Researcher: My starting design is a nanobody against the flagellar protein FlbD from Chlamydiia. How does it sit?

Target, possibly a single domain: MIRLTKFTGEEFFLNPDTVKSIEDVGDTVLTLVTGERLLIQESPEKFRKMFIAYKKELYMSALVSPDVPNMMAVQAGHGESNGH

Starting nanobody: DVQLVESGGGLVQAGGSLRVSCAASGRNARFLIMGWFRQAPGKEREFVAAIDVQLGTTYYADSVKGRFTISRDSAKNTVYLQMNSLKPEDTAVYYCAAGYGTRPGRPDLRDLYDYWGQGTQVTVSS

Folding the sequences together gives this model.
């Protein structure tokens, strides 16, 4: 989950994997895979950085977990290569 | 800081026409959806029409389809509702509404609309 800000200033949490696209059309428009669209205060570049940071945090957590090897680990030593 | 101001309401005879307008102003008056709801005395507020500001798609309640036309002047950030073939049952306070989000096929959801105008009275006499 990442924290975003609606155009009203209200904060909300979003699963960034539900995002289909993000556009700057004078304002930032977020399009979800459901077809829902909303205006947010964060720029597309800031969202991109937040999404990358979110993914990096997940991989770092999985790398320090001895029971659940992560598919994005540099070494895929478990024959699974991913988190499926 | 966002204001929606309706105008153009009034008294009109059944079968007549009226155009109401809604001017949006303020720092964050850039929306994804703008529309009209109405409320008759003793009834719940009901959806009338909406326009997707970016796609230009228009939506209408079944009760007004074919009689009412929603349009937008992009230069003035103003939305209009042209009401033709008016009936006494169209008598209501007409509220302009605007929002920062959309949901496919559900322009009637009041939660999509973040700002509401004060309303303009439309009275259709028989």
């Amino acid at each position: 989950m990442i924290r975003l800000t609606k155009f009203t200033g209200e904060e909300f949490f979003l699963n960034p994997d539900t995002v289909k696209s993000i556009e700057d059309v004078g304002d930032t428009v977020l399009t979800l895979v459901t077809g829902e669209r909303l205006l947010i205060q964060e720029s597309p570049e800031k969202f991109r950085k937040m999404f990358i940071a979110y993914k990096k945090e997940l991989y770092m957590s999985a790398l320090v977990s001895p029971d659940v090897p992560n598919m994005m680990a540099v070494q895929a030593g478990h024959g699974e290569s991913n988190g499926h | 800081d966002v204001q929606l101001v309706e105008s153009g309401g009034g008294l009109v005879q059944a079968g007549g026409s009226l155009r109401v307008s809604c001017a949006a102003s303020g720092r964050n008056a850039r929306f994804l959806i703008m529309g009209w709801f109405r409320q008759a005395p003793g009834k719940e507020r009901e959806f009338v029409a909406a326009i997707d500001v970016q796609l230009g798609t228009t939506y209408y309640a079944d009760s007004v389809k074919g009689r009412f036309t929603i349009s937008r002047d992009s230069a003035k950030n103003t939305v209009y509702l042209q009401m033709n073939s008016l009936k006494p049952e169209d008598t209501a306070v007409y509220y302009c509404a605007a929002g920062y989000g959309t949901r496919p096929g559900r322009p009637d959801l009041r939660d999509l609309y973040d700002y509401w105008g004060q309303g303009t009275q439309v009275t259709v006499s028989s």

Modeller: All structures and binding changes here are computed, not measured, and numbering is sequential along each chain. The nanobody's CDR3 runs along a target strand, with Tyr100 and Thr102 making backbone hydrogen bonds to the target's Leu39 and Arg37. Tyr100 also packs against the target's Phe7, Thr8 and Leu39. From CDR1, Leu32 covers the target's Val29 and Arg37 through Leu39, while Arg30 forms a salt bridge with its Asp27. CDR2 meets target Arg37 through Asp52, Gln54 and Leu55.

Researcher: Substitutions are always in the nanobody, and the residues they contact are the target's. Each design is compared with the parent sequence, the best so far. Leu55 lies against Arg37, and Gly101 grazes Arg37 and Leu38. Is p.Leu55Phe + p.Gly101Ala worth synthesizing for tighter binding?

Modeller: Yes, likely worth it: predicted binding improves, and this becomes the parent sequence. Phe55 stays against Arg37, and Ala101 packs on Leu38. A ring can favor arginine's flat, charged end, and a methyl adds hydrophobic contact, so either might contribute.

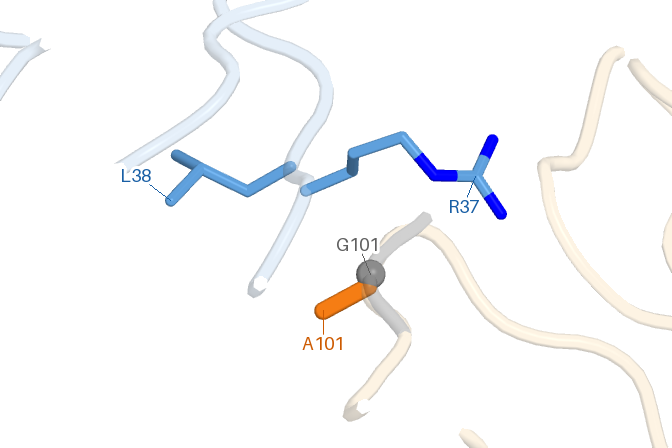
The p.Gly101Ala site near Arg37 and Leu38, with the old side chain gray, the new one orange and target residues blue. Throughout, dashed lines are the polar contacts of just the one model drawn; some don't hold up in repeat predictions, and the text doesn't count them.

Researcher: Phe31 only brushes Leu39, and Phe55 rests on Arg37. Is p.Phe31Leu + p.Phe55Gly better, worse or the same?

Modeller: Far worse, with no reliable pose predicted. Glycine leaves no side chain to cover Arg37, but the loss of Phe31 could matter too.

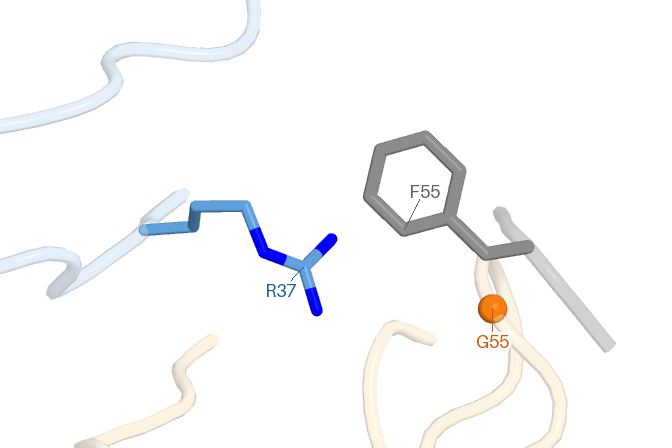
The p.Phe55Gly site with target Arg37.

Researcher: Asn28 sits against Phe7, and Phe55 against Arg37. Does binding survive p.Asn28Arg + p.Phe55Leu intact?

Modeller: Yes, it is predicted to be about the same, so the parent sequence stays. Arg28 packs on Phe7 and hydrogen-bonds to its backbone, while Leu55 still meets Arg37. Both changes may be neutral, or they may cancel.

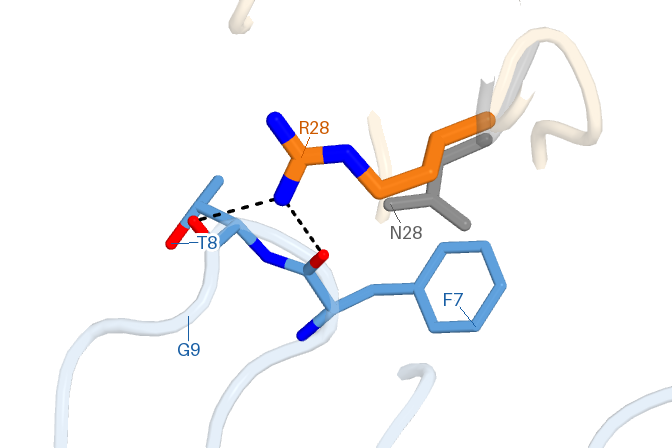
The p.Asn28Arg site with target Phe7, Thr8 and Gly9.

Researcher: Arg103 has a salt bridge with Glu36, and Pro104 lies on Gly35 and Glu36. Rate p.Arg103Tyr + p.Pro104Gly as positive, negative or null for affinity.

Modeller: Strongly negative, most likely, and the predicted placement becomes uncertain. The charge pair is removed, and exchanging rigid proline for flexible glycine may loosen CDR3.

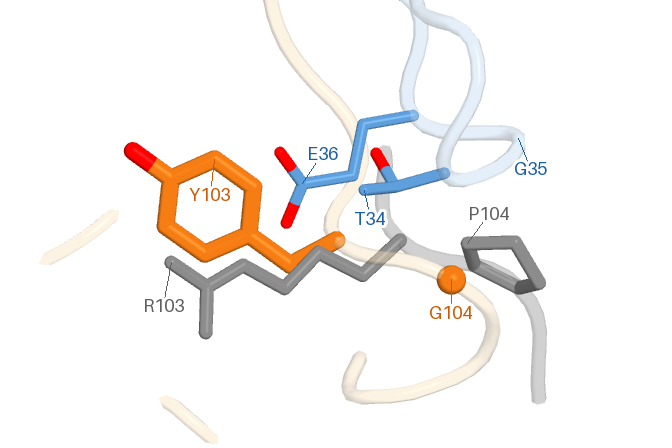
The p.Arg103Tyr + p.Pro104Gly sites with target Thr34, Gly35 and Glu36.

Researcher: Gln54 hydrogen-bonds to Glu23 and Arg37, next to Phe55 on Arg37. Does p.Gln54His + p.Phe55Asp send binding up, down or leave it flat?

Modeller: Down, by prediction. His54 packs on Val25 and Arg37 and keeps the Arg37 hydrogen bond, and Asp55 gains a salt bridge there. However, the Glu23 bond goes, as does Thr102's side-chain bond to Arg37. An exposed charge pair may not repay those losses and the missing ring.

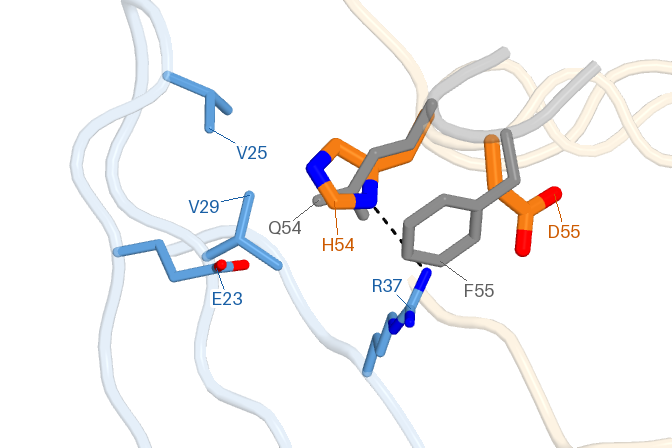
The p.Gln54His + p.Phe55Asp sites with target Glu23, Val25, Val29 and Arg37.

Researcher: Leu32 lies across Arg37, Leu38 and Leu39, and Asp114 touches Thr8. Rate p.Leu32Gln + p.Asp114Thr: helps, hurts or neutral?

Modeller: It is predicted to hurt badly, leaving no dependable pose. A polar amide plausibly suits that largely hydrophobic patch poorly, though position 114 may share the blame.

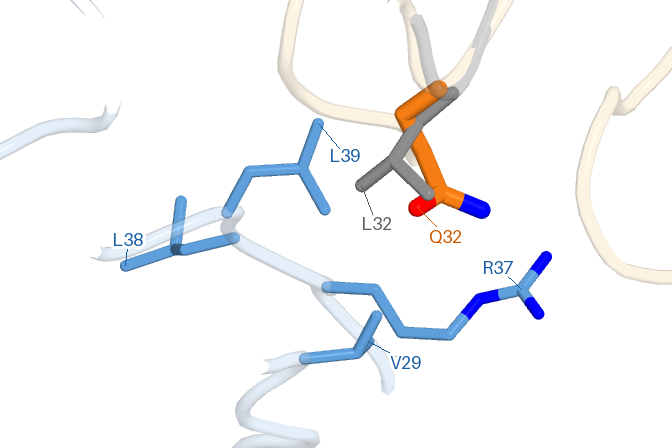
The p.Leu32Gln site with target Val29, Arg37, Leu38 and Leu39.

Researcher: Asn28 touches Phe7. Arg30 bonds to the Val25 backbone, lies along Gly26 and pairs with Asp27. Is p.Asn28Asp + p.Arg30Ser worth making?

Modeller: No, it is expected to bind worse. Asp28 still touches Phe7, but Ser30 offers only a hydrogen bond to Asp27. Ala101's Leu38 contact and Thr102's side-chain bond also disappear. Making CDR1 more negative near an aspartate is a plausible cost.

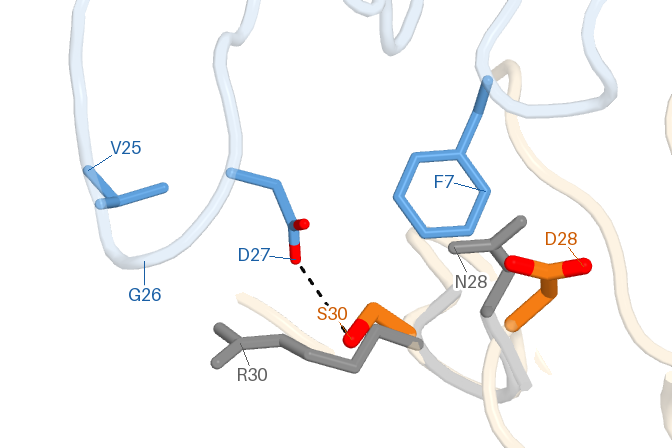
The p.Asn28Asp + p.Arg30Ser sites with target Phe7, Val25, Gly26 and Asp27.

Researcher: Phe31 skims Leu39, and Arg103 pairs with Glu36. How does p.Phe31Leu + p.Arg103Lys compare with the parent sequence?

Modeller: Worse, as modelled. Lys103 touches Glu36 without a salt bridge, and Leu31 has no stable contact. CDR1 also rearranges: Ala29 meets Phe7, while Arg30 trades its Asp27 salt bridge for a backbone hydrogen bond and packing on Val25. Phe31 may therefore support the loop's shape.

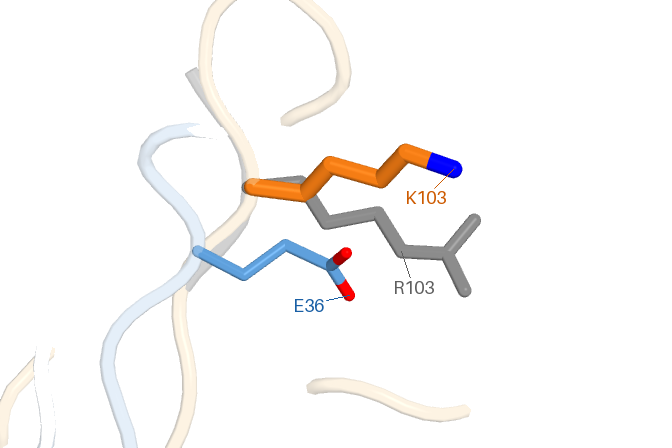
The p.Arg103Lys site with target Glu36.

Researcher: Leu32 covers Arg37 through Leu39, and Thr102 bonds to Arg37 through both backbone and side chain. Does binding survive p.Leu32Gln + p.Thr102Asp?

Modeller: No, it weakens sharply in the prediction, and no trustworthy pose emerges. Any attraction between Asp102 and Arg37 seems insufficient. Gln32 has now accompanied this result twice, making it the likelier cause.

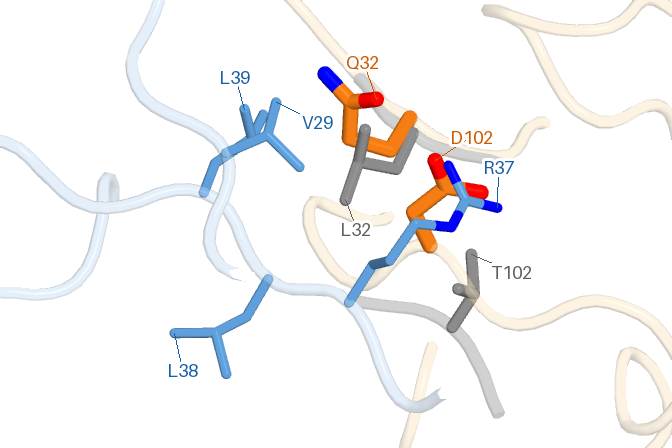
The p.Leu32Gln + p.Thr102Asp variant overlaid on the parent pose, with target Val29, Arg37, Leu38 and Leu39.

Researcher: With Asn28 on Phe7 and Leu32 on that same strand, is p.Asn28Val + p.Leu32Trp positive, negative or null?

Modeller: Very negative, most likely; the model cannot settle on a pose. Tryptophan is hydrophobic but may be too bulky for leucine's space. Val28's share is unknown.

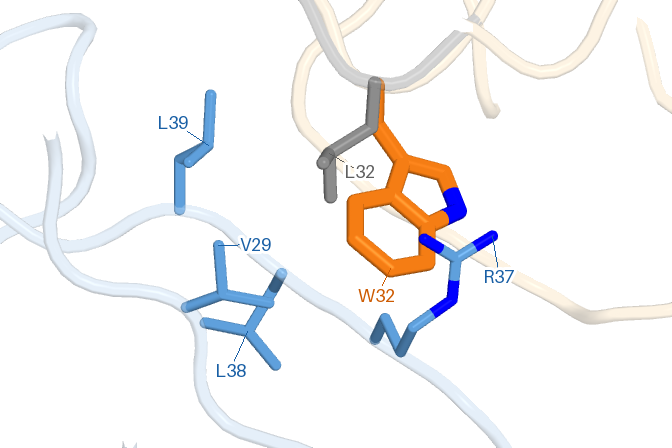
The p.Leu32Trp site overlaid on the parent pose, with target Val29, Arg37, Leu38 and Leu39.

Researcher: Arg30 reaches Val25, Gly26 and Asp27, and Arg103 reaches Glu36. Up, down or flat for p.Arg30Leu + p.Arg103Asn?

Modeller: Predicted binding goes down. Leu30 and Asn103 still touch Asp27 and Glu36, respectively, but neither can form a salt bridge. Gln54 gains packing on Arg37, while Thr102 loses its side-chain bond. Either missing charge could be responsible.

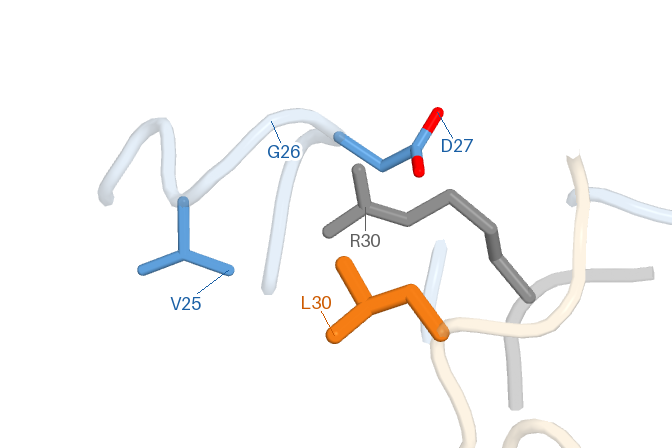
The p.Arg30Leu site with target Val25, Gly26 and Asp27.

Researcher: Asn28 contacts Phe7, and Thr102 hydrogen-bonds to Arg37. Does p.Asn28Leu + p.Thr102Val help, hurt or do neither?

Modeller: It helps in the prediction and becomes the parent sequence. Leu28 packs on Phe7, which Arg30 now touches too. Val102 keeps the backbone bond and packs against Arg37 in place of the hydroxyl's bond, though Ala101 leaves Leu38. Nonpolar side chains may suit both the phenyl ring and arginine's hydrocarbon stem.

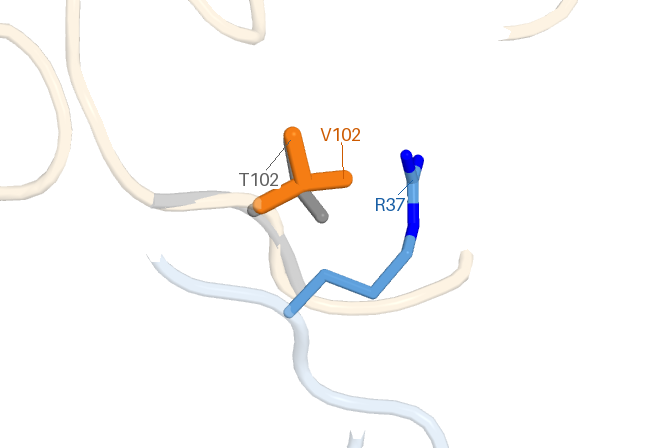
The p.Thr102Val site with target Arg37.

Researcher: Arg103 still pairs with Glu36, and Tyr115 hardly reaches Thr8. Is p.Arg103Asn + p.Tyr115Val worth synthesizing?

Modeller: Yes, likely: it is predicted to bind better and is the new parent sequence. Asn103 touches Glu36 without a salt bridge, and Val115 makes no lasting contact. Ala101 regains Leu38, while Pro104 leaves Glu36. These contacts don't clearly explain the gain. The Glu36 bridge looks dispensable, which casts suspicion on Leu30 in the earlier Asn103 design.

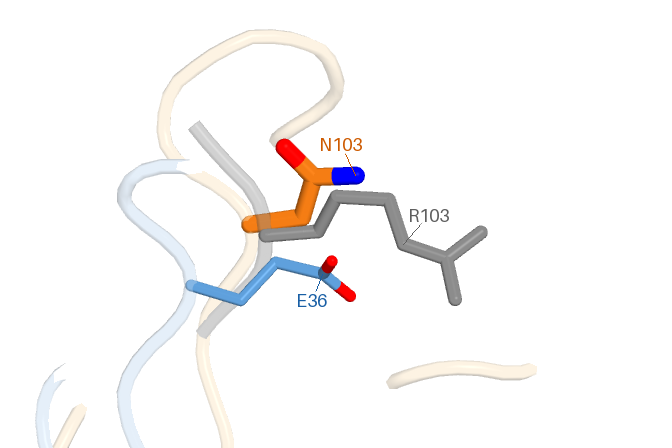
The p.Arg103Asn site with target Glu36.

Researcher: Phe55 covers Arg37. Tyr100 packs on Phe7, Thr8 and Leu39, with a backbone bond to Leu39. Is p.Phe55Gln + p.Tyr100Trp better, worse or the same?

Modeller: Worse, by prediction, although both new residues keep the same contacts. Glutamine may cover Arg37 less well, or tryptophan may fit less neatly; the contacts cannot say which.

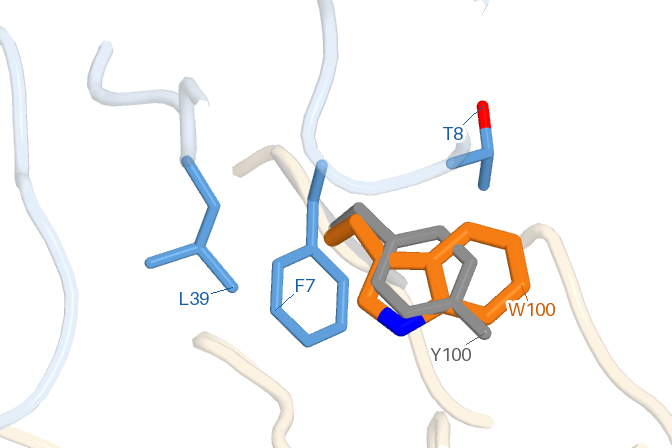
The p.Tyr100Trp site with target Phe7, Thr8 and Leu39.

Researcher: Tyr100 has those same neighbors, and Pro104 rests on Gly35. Does binding come through p.Tyr100His + p.Pro104Asn intact?

Modeller: No, it is predicted to weaken greatly. His100 retains tyrosine's contacts, while Asn104 only grazes Gly35 and Arg37. Both proline replacements have now accompanied large drops, so loop rigidity may matter, though histidine's smaller, more polar ring could also cost.

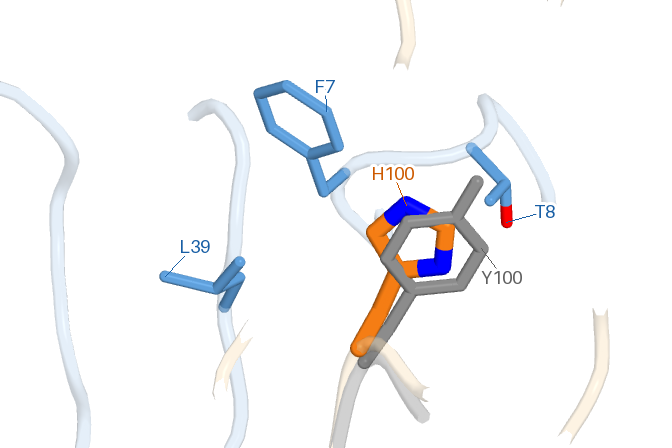
The p.Tyr100His site with target Phe7, Thr8 and Leu39.

Researcher: Arg30 touches Phe7 and pairs with Asp27, while Leu32 spans Val29 and Arg37 through Leu39. How do you rate p.Arg30Asn + p.Leu32Phe for affinity?

Modeller: Strongly negative, most likely, with no convincing pose predicted. Asparagine cannot keep the salt bridge, and phenylalanine's flat ring may not fit where branched leucine does.

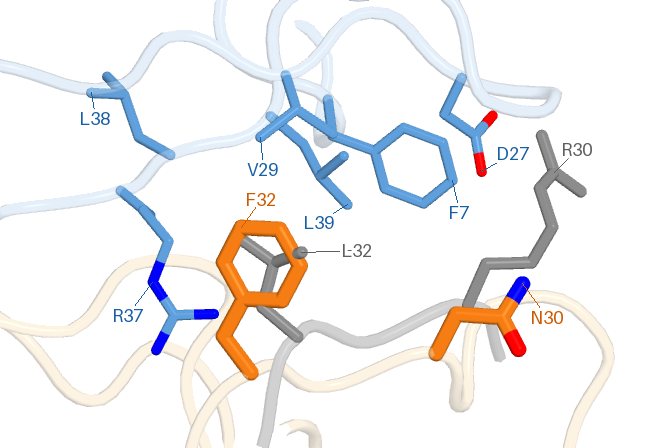
The p.Arg30Asn + p.Leu32Phe sites with target Phe7, Asp27, Val29, Arg37, Leu38 and Leu39.

Researcher: Phe31 is at the edge of Leu39, and Phe55 is on Arg37. Up, down or flat for p.Phe31Leu + p.Phe55Trp?

Modeller: Far down, as computed. Trp55 still meets Arg37, but Leu31 has no steady partner, Leu28 leaves Phe7, and Val102 stops packing on Arg37. Every Leu31 design has fared worse, consistent with Phe31 shaping CDR1, although tryptophan's bulk may contribute here.

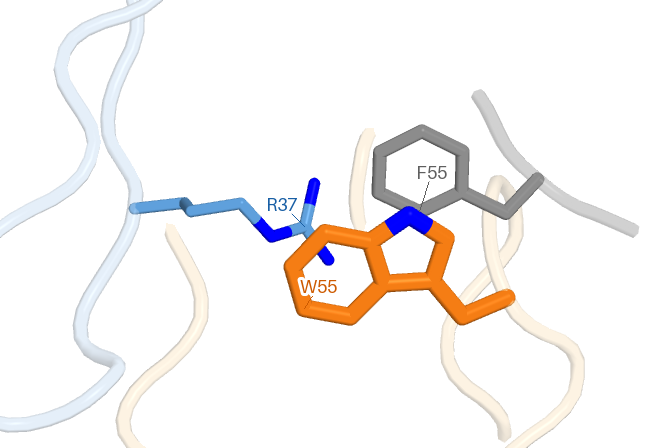
The p.Phe55Trp site with target Arg37.

Researcher: Leu32 covers Val29 and the Arg37 strand, and Tyr100 covers Phe7, Thr8 and Leu39. Helps, hurts or neutral for p.Leu32His + p.Tyr100Ile?

Modeller: It is predicted to hurt severely, and the pose becomes unreliable. A polar ring at 32 and no ring at 100 may together undo the packing around Leu39.

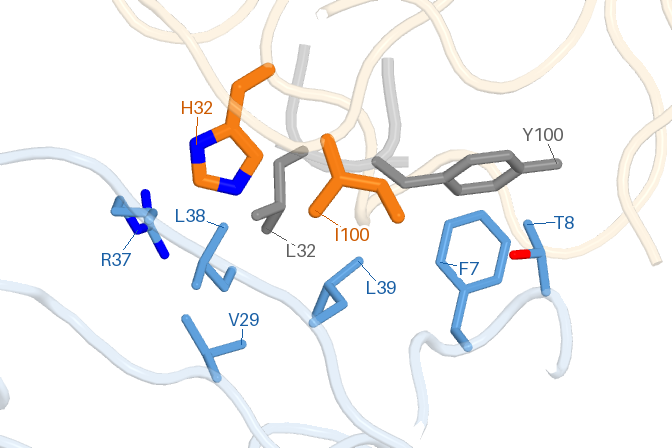
The p.Leu32His + p.Tyr100Ile sites with target Phe7, Thr8, Val29, Arg37, Leu38 and Leu39.

Researcher: Leu32 and Tyr100 both bear on Leu39 and its surroundings. Is p.Leu32Lys + p.Tyr100Leu worth making?

Modeller: No, it is expected to bind much worse, again without a credible pose. Lysine would bring positive charge to a hydrophobic patch beside Arg37, and leucine lacks tyrosine's broad face.

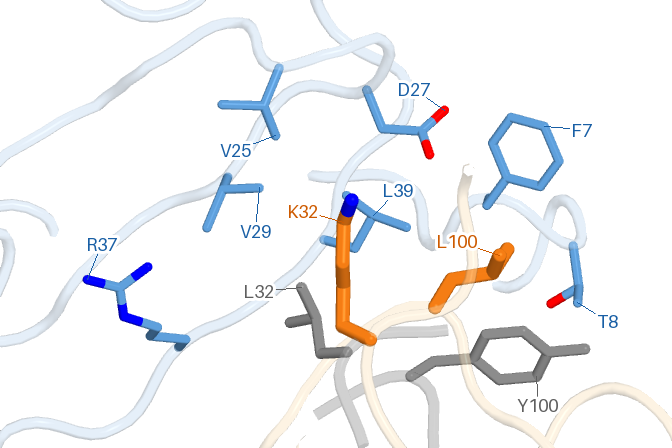
The p.Leu32Lys + p.Tyr100Leu sites with target Phe7, Thr8, Val25, Asp27, Val29, Arg37 and Leu39.

Researcher: Which design comes out best overall?

Modeller: The one carrying p.Asn28Leu + p.Leu55Phe + p.Gly101Ala + p.Thr102Val + p.Arg103Asn + p.Tyr115Val. It is predicted to bind far better than the start, with a confidently modelled interface.

Final nanobody: DVQLVESGGGLVQAGGSLRVSCAASGRLARFLIMGWFRQAPGKEREFVAAIDVQFGTTYYADSVKGRFTISRDSAKNTVYLQMNSLKPEDTAVYYCAAGYAVNPGRPDLRDLYDVWGQGTQVTVSS

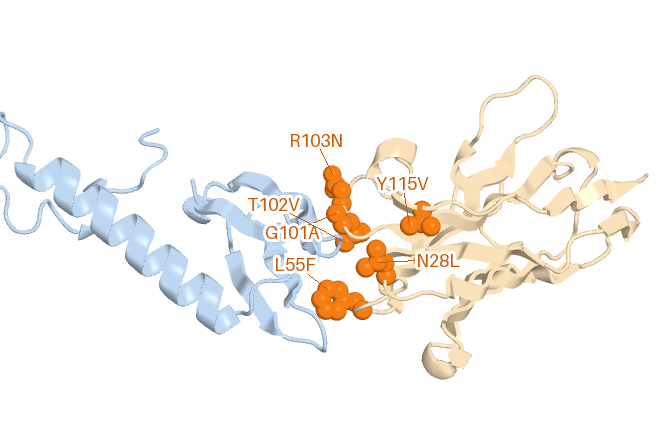
The final complex, with the target pale blue, the nanobody pale orange and side chains that differ from the start as orange spheres.

Researcher: What does this target want from a binder?

Modeller: The predictions favor backbone pairing with the target's Arg37 and Leu39, through binder positions 102 and 100, surrounded by well-fitted nonpolar side chains. On the binder, that means leucine at 32 and tyrosine at 100 over the Leu39 patch, leucine at 28 against Phe7, and alanine at 101 against Leu38. The target's Arg37 is met by the binder's Phe55 and Val102, with polar contacts from Asp52 and Gln54. Binder Arg30 seems worth keeping for the target's Asp27, whereas a neutral asparagine at 103 suffices beside Glu36.

The predictions argue most against replacing binder Leu32, since polar, charged and aromatic alternatives all came with large losses. They also discourage changing Tyr100, or Phe31 and Pro104, which may hold the loops in shape. Because the substitutions always came in pairs, each preference for an individual residue remains an inference.